The target was the RNA polymerase sigma-70 region 2 domain-containing protein from an unclassified Thermotoga, possibly just one domain of it.

Target sequence: MKSRTERNELFMKYIPLMRSTASRFWKKYKKKIMSYEDLYQTICYLFLYAYELWDPERGKFGPHLKNVLEYKLKAMMKGEKAPRSKEYPFSFLKPKYTLKEEVG

Starting nanobody, numbered sequentially along the chain: QVQLVESGGGLVQAGGSLRLSCAASGSISSANIMGWYRQAPGKQRDFLAVIIGARLKLYADSVKGRFTISRDNAKNTAYLQMNSLKVEDTAVYYCAAIPIRGDSYDYWGQGTQVTVSS

Computed backbone of the complex, before any changes:
């Protein structure tokens, strides 16, 4: 059964993966991205989203997290919004690259 | 090198409040993850809270609703507001800074004692 303690331990364990993912997307898509910090924060929210979706009986968390990060970040580069959270409901893209934003 | 200096610890009666501060100095530019941990004698160091950037905050269940993490990025300072303190909160409280770029080590403060009396 999943728990908050387990989630927090996994978050700390996977900081290197989140950091390397941020670096890779920054290097490739920097021109569209507001800031490295916004990208990294988005990745941290995607961690929470990935943990919510994760079914331990279907596989290990590491590969699951990696797939969610890759898929969702690529979708967001195409204008899809981040999964909503009351704490982080925004896009890491510069306004002119986001769909249905007032600046675009 | 980054140095973290905690302050604000002390003795407080149960039900009381304390505010811990963690000032970061040195070359840490926007350490975007700041966190608080605590360790009671003979226990493992326990996660309490982290703040990522300005807005994303994660809390341990044991302190959610009672403790609030915040930061002032202009001062490179993180805060832990602790309300409704219990005797079980007695511990040494540690600040941590976790870089979001590169392969740098986590930085830890020296710790500050919090003692909650009944």
């Amino acid at each position: 059964m999943k728990s908050r303690t387990e989630r927090n331990e996994l978050f700390m364990k996977y900081i290197p993966l989140m950091r390397s993912t941020a670096s890779r997307f920054w290097k490739k898509y920097k021109k569209k991205i507001m800031s490295y910090e916004d990208l990294y924060q988005t990745i941290c929210y995607l961690f929470l989203y990935a943990y919510e979706l994760w079914d331990p009986e279907r596989g290990k968390f590491g590969p699951h997290l990696k797939n969610v990060l890759e898929y969702k970040l690529k979708a967001m580069m195409k204008g899809e919004k981040a999964p909503r959270s009351k704490e982080y409901p925004f896009s890491f893209l510069k306004p002119k690259y986001t769909l249905k934003e007032e600046v675009g | 090198q980054v140095q973290l200096v905690e302050s604000g610890g002390g003795l407080v009666q149960a039900g009381g409040s304390l505010r811990l501060s963690c000032a970061a100095s040195g070359s840490i530019s926007s350490a975007n993850i700041m966190g608080w941990y605590r360790q009671a004698p003979g226990k493992q160091r326990d996660f309490l809270a982290v703040i990522i950037g300005a807005r994303l905050k994660l809390y341990a269940d044991s302190v959610k609703g009672r403790f609030t993490i915040s930061r002032d990025n202009a001062k490179n300072t993180a805060y832990l507001q602790m309300n409704s303190l219990k005797v079980e909160d007695t511990a040494v409280y540690y600040c941590a800074a976790i870089p979001i770029r590169g392969d740098s080590y986590d930085y830890w403060g020296q710790g500050t004692q919090v003692t909650v009396s009944s």

All structures and outcomes here were computed predictions, and none was confirmed by experiment.

In the first round, the I52T+L58W variant was predicted to bind far less tightly than the template, the best design so far and at this point the starting nanobody. In the binder's CDR2, I52 had rested against target F11 and Y40, with a backbone hydrogen bond to Q41, while L58 lay against target F11 and L48. The variant could not be placed reliably on the target. Threonine may have been too polar or tryptophan too bulky, but their effects could not be separated.

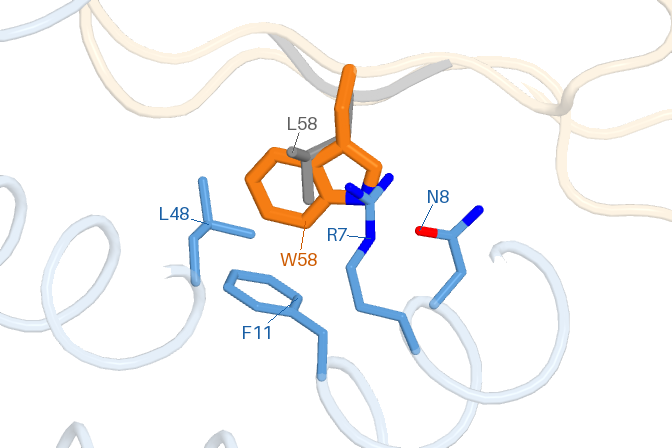
L58W near target R7, N8, F11 and L48, with the variant laid onto the earlier pose, the old side chain gray, the new one orange and target residues blue. Dashes in these pictures mark polar contacts in a single prediction; the text follows the consensus of the predictions, so the two can differ.

Once S104G was made in CDR3, the binder was expected to grip the target more tightly than the template did. Serine had only grazed target R19, and glycine did the same, so the contacts did not explain the gain. Glycine's backbone freedom may have helped the loop settle. S104G entered the template.

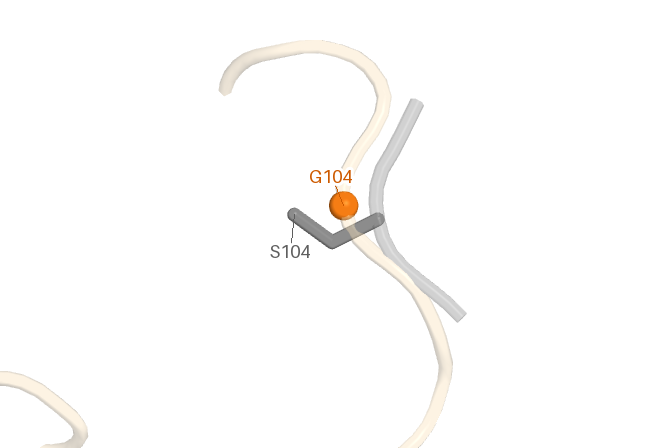
S104G, with no target residue close enough to be drawn.

With Y59S in CDR2, the modelled binder performed about like the template. Tyrosine had made a backbone hydrogen bond to target N8. Serine kept it and added backbone and side-chain hydrogen bonds to target R4. New polar contacts often do little more than replace bonds to water, which may be why these brought no benefit. Y59 stayed.

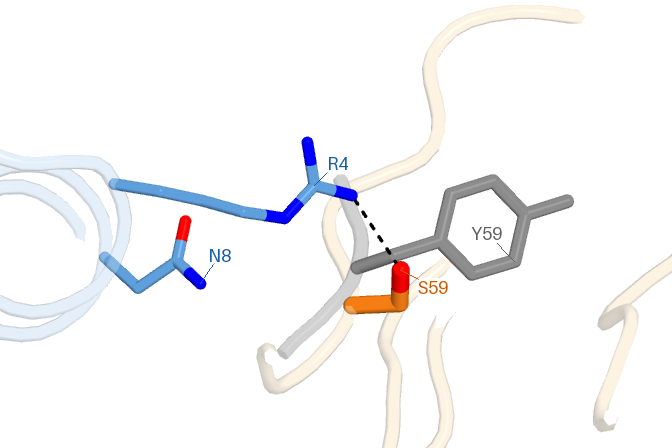
Y59S beside target R4 and N8.

Carrying N32D, the binder seemed likely, by prediction, to bind much as before. Neither asparagine nor aspartate held a lasting contact with the target from this CDR1 position, so the added negative charge apparently had little to act on. The template was unchanged.

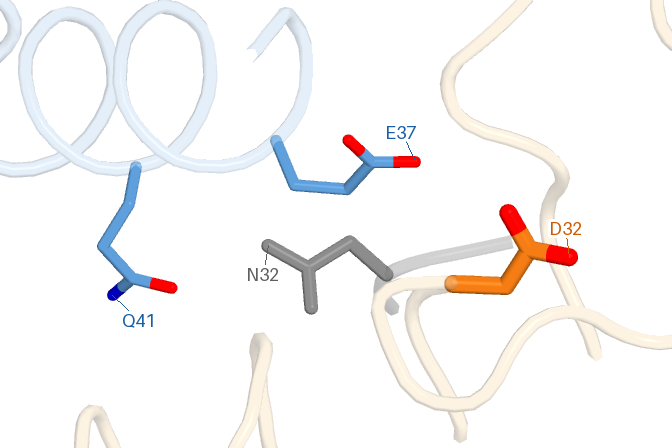
N32D with target E37 and Q41.

The next round tried G53S, and predicted binding rose. In CDR2, glycine had only brushed target Q41, whereas serine packed against it and formed a hydrogen bond. Nearby, binder L56 gained contact with Q41 and lost it with target C44. A small hydroxyl side chain plausibly suited the glutamine's amide while needing little extra room. G53S was carried forward.

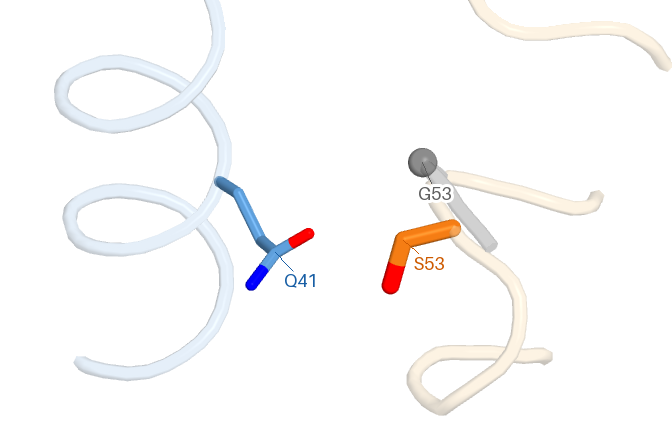
G53S beside target Q41.

The computed outcome of S30P was essentially no change in engagement of the target. Serine's faint contact with target E37 disappeared with proline, while the neighboring binder residue A31 came to rest on E37. This part of CDR1 seemed able to rearrange at little cost, and S30 was retained.

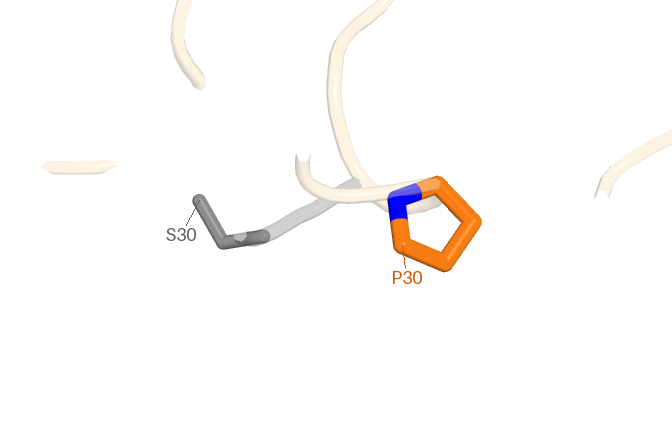
S30P, with the old binder laid onto the new pose and no target residue close enough to be drawn.

The L58A variant was predicted to bind far less tightly than the template. Leucine had reached target F11 and L48, and with alanine no dependable binding arrangement emerged. Because this substitution came alone, it showed that position 58 mattered in its own right. Alanine was probably too short to cover that hydrophobic patch, and leucine stayed.

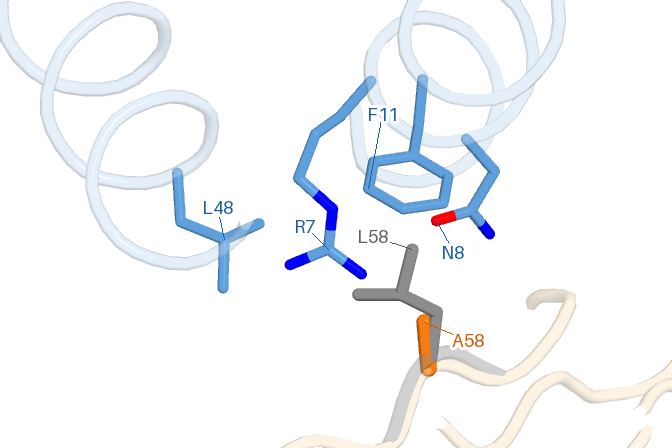
L58A near target R7, N8, F11 and L48, with the variant laid onto the earlier pose.

Once A31G+I33L was introduced into CDR1, the modelled grip on the target was tighter than the template's. Glycine gave up alanine's marginal contact with target E37, and leucine sat against target F11 and Y40, as isoleucine had in the template. Elsewhere, binder L56 left target Q41, and binder R101 lost a salt bridge to E37. These losses did not account for an improvement. Leucine may have fitted the aromatic rings better, or glycine may have relaxed the loop, but neither was tested alone. Both joined the template.

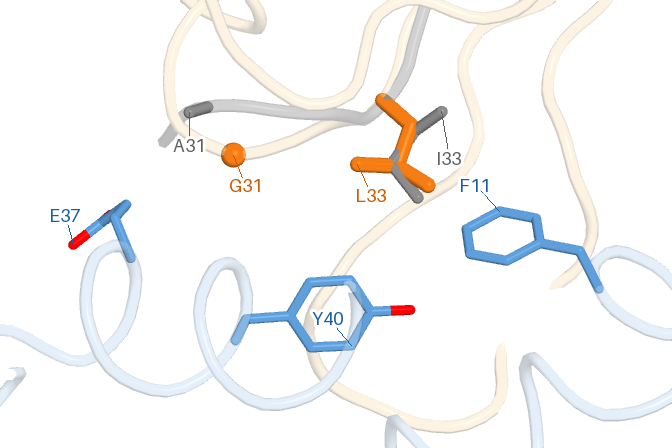
I33L and A31G with target F11, E37 and Y40.

With L58N, the binder fell far short of the template in the prediction. Leucine's packing on target F11 and L48 gave way to a complex with no trustworthy pose. Asparagine is close to leucine in size but ends in a polar amide, so together with the alanine result this suggested that the site needed hydrophobic character as well as reach. L58 was kept.

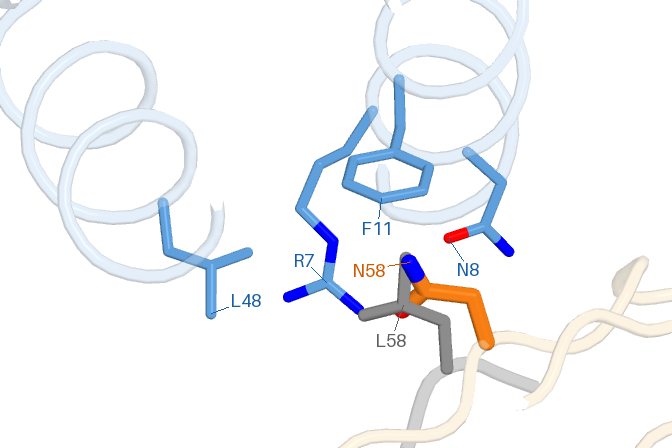
L58N near target R7, N8, F11 and L48.

Carrying R101G, the binder was expected to bind far less avidly. In CDR3, arginine had lain against target Y36, whereas glycine only skimmed Y36 and R19. The adjacent binder G102 lost its backbone hydrogen bond to target R19, and binder L56 moved from target Y45 to C44 and L48. Removing the long side chain probably cost both packing and loop positioning. The substitution was discarded.

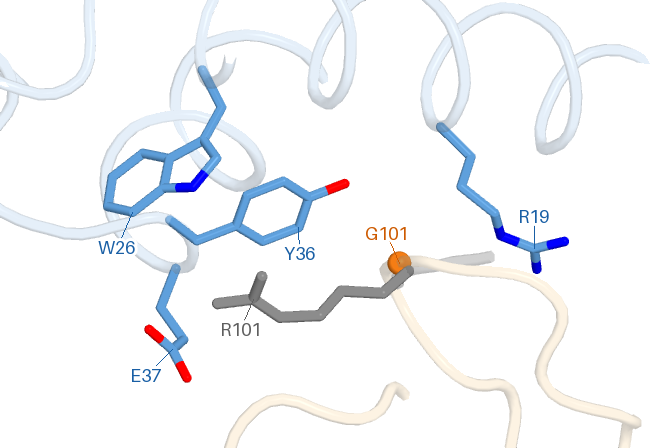
R101G with target R19, W26, Y36 and E37.

Another round tried L33H+Y105A, and modelled binding dropped sharply. Histidine in CDR1 still packed on target Y40 and added a hydrogen bond to it, but lost leucine's contact with target F11. Position 105 in CDR3 had no persistent target contact as tyrosine or alanine, and binder L56 picked up target L48. A polar ring may have suited the aromatic patch poorly, though removing Y105 could also have unsettled CDR3. Neither substitution was kept.

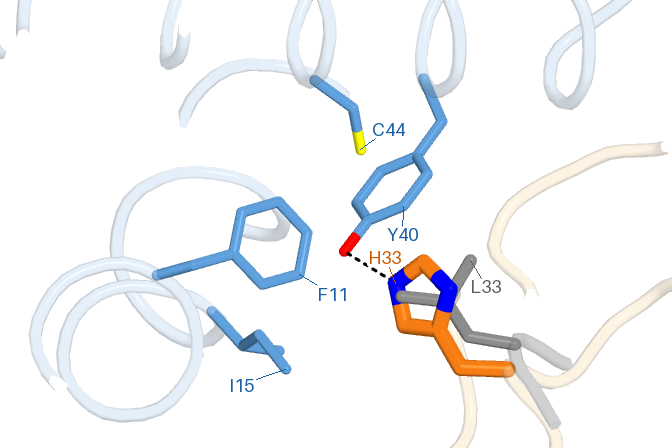
L33H with target F11, I15, Y40 and C44.

For G104P, the predicted outcome was no real change in engagement. Proline, like glycine, lay just at the edge of contact with target R19. Since rigid proline served as well as glycine, flexibility alone was an unlikely explanation for the earlier gain over serine. Both residues lack serine's hydroxyl and often occur in turns, but the contacts left the reason open. G104 remained.

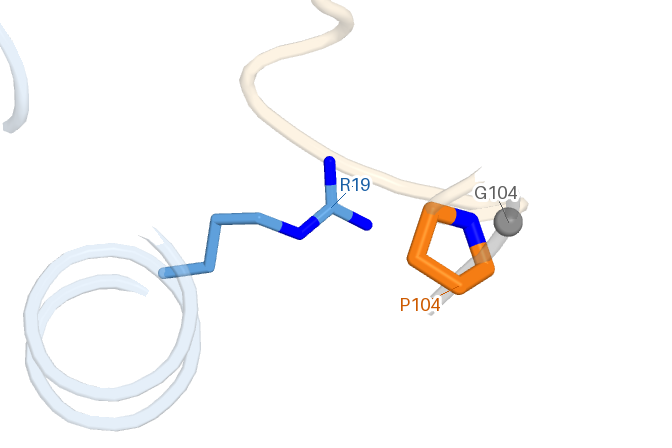
G104P beside target R19.

The S53R variant was predicted to bind far less tightly than the template. Serine had nestled against target Q41. Arginine instead reached other target residues, forming a hydrogen bond to S35, packing on E37 and making a salt bridge with D38. Binder R101 regained its salt bridge to E37, while binder L56 again shifted from target Y45 to C44 and L48. The attractive new contacts probably could not pay for displacing CDR2 with so large a side chain. Serine stayed.

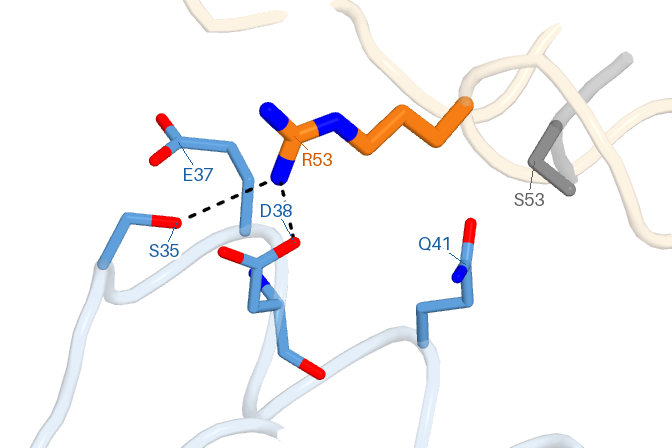
S53R with target S35, E37, D38 and Q41.

Once S30N was made, the binder was computed to grip about as tightly as the template. By now binder S30 packed against target E37, and asparagine preserved that contact. With proline also tolerated earlier, this CDR1 position appeared to make few demands. The template stood.

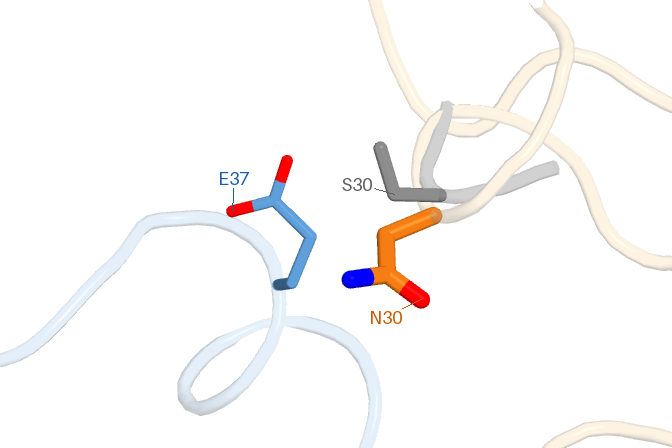
S30N beside target E37.

With R55E+L58I in CDR2, the modelled binder greatly underperformed the template. Arginine had rested on F90 in a target loop, while glutamate left F90 and only grazed target Y45. Isoleucine kept target F11 but exchanged L48 for N8. Binder L33 also lost F11, and framework residue F47 lost N8. Arginine can lie favorably against an aromatic ring, and isoleucine branches closer to the backbone than leucine, so either substitution could have disturbed the fit. Both were dropped.

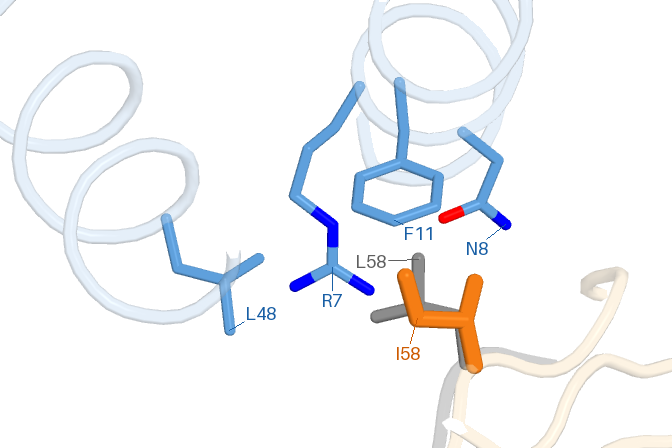
L58I with target R7, N8, F11 and L48.

Carrying R101K, the binder was expected to bind about as avidly as before. Lysine packed on target Y36 as arginine had. Both offer a long aliphatic stem and a positive tip, suggesting that arginine's particular guanidinium group was dispensable. R101 was retained.

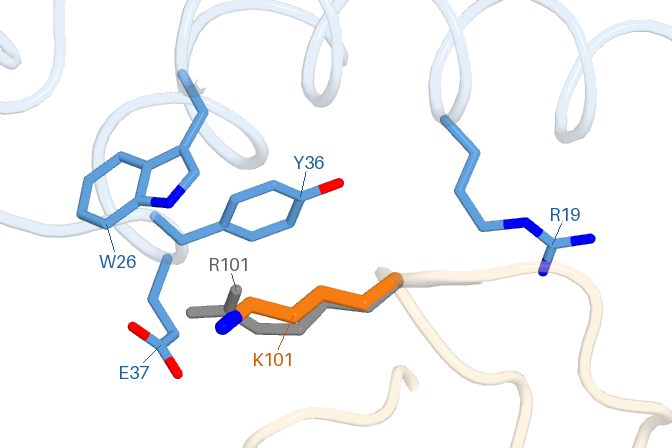
R101K with target R19, W26, Y36 and E37.

The following round tried L56I, and predicted binding held steady. Both side chains lay against target Y45, so this CDR2 position seemed to accept either shape of hydrophobic residue. The template kept leucine.

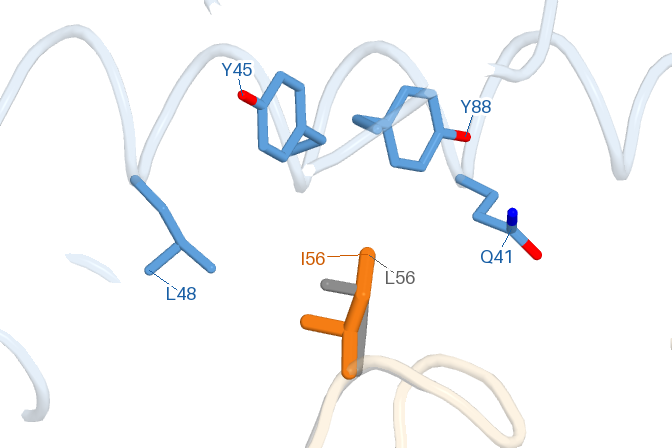
L56I with target Q41, Y45, L48 and Y88.

The computed outcome of R101V was a large loss in engagement. Valine still packed on target Y36, as arginine had, so the contacts alone did not explain it. With lysine tolerated and glycine also costly, the position appeared to need length, positive charge or both. The nearby acidic target residue E37 might have favored the charge, although the template had no salt bridge there. Arginine stayed.

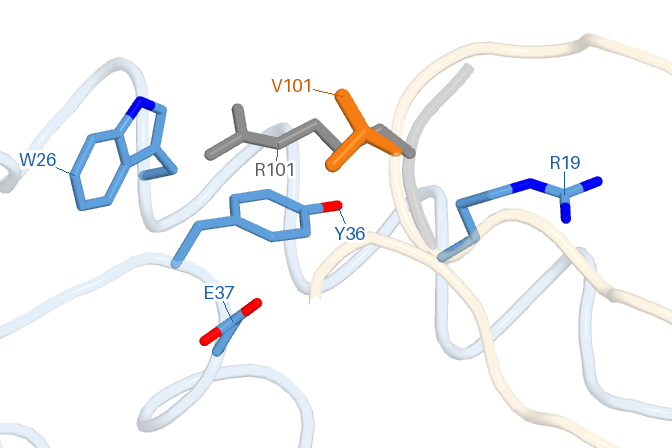
R101V with target R19, W26, Y36 and E37.

The G102Q variant was predicted to bind about as well as the template. In CDR3, glycine had made a backbone hydrogen bond to target R19. Glutamine lost that bond but packed against target R19, S20 and S23 and hydrogen-bonded to S23. The gains and the loss may have cancelled, and G102 was kept.

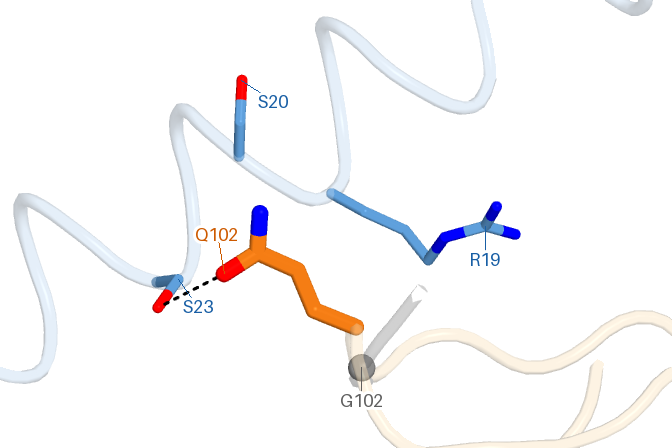
G102Q with target R19, S20 and S23.

The best design overall carried A31G+I33L+G53S+S104G. It had a confidently modelled interface and was predicted to bind far better than the starting nanobody.

Its sequence was: QVQLVESGGGLVQAGGSLRLSCAASGSISSGNLMGWYRQAPGKQRDFLAVIISARLKLYADSVKGRFTISRDNAKNTAYLQMNSLKVEDTAVYYCAAIPIRGDGYDYWGQGTQVTVSS

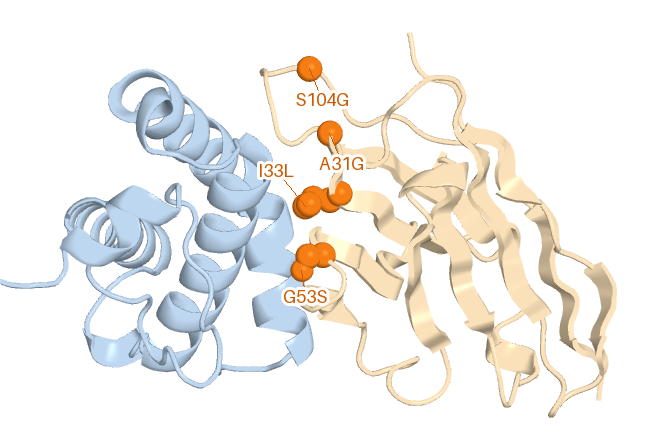
The whole final complex, with the target pale blue, the binder pale orange and the side chains that differ from the start shown as orange spheres.

The predictions favored a binder that covered the target's helical hydrophobic surface around F11 with well-fitting aliphatic side chains. The clearest case was binder L58, against target F11 and L48, where shortening the side chain or making it polar was very costly. Binder L33 against target F11 and Y40, and I52 against F11 and C44, completed that cluster, although neither position was varied alone. Leucine or isoleucine served at binder position 56 against target Y45. Beside target Q41, binder position 53 favored small, polar serine over glycine or bulky arginine.

In CDR3, the predictions favored a long, positive side chain at 101 against target Y36, and glycine or proline at 104. Other contacts in the best design were not tested individually: binder I100 on target Y36, E37 and Y40, I98 on I15, P99's backbone with R19, R55 on F90, F47 and V50 on M12, and D61's salt bridge with R4. Binder positions 30, 32, 59 and 102 tolerated the substitutions tried without gain. The predictions argued against stripping or polarizing the hydrophobic cluster, crowding position 53, putting a short neutral residue at 101, and assuming that extra hydrogen bonds or salt bridges would make a better design.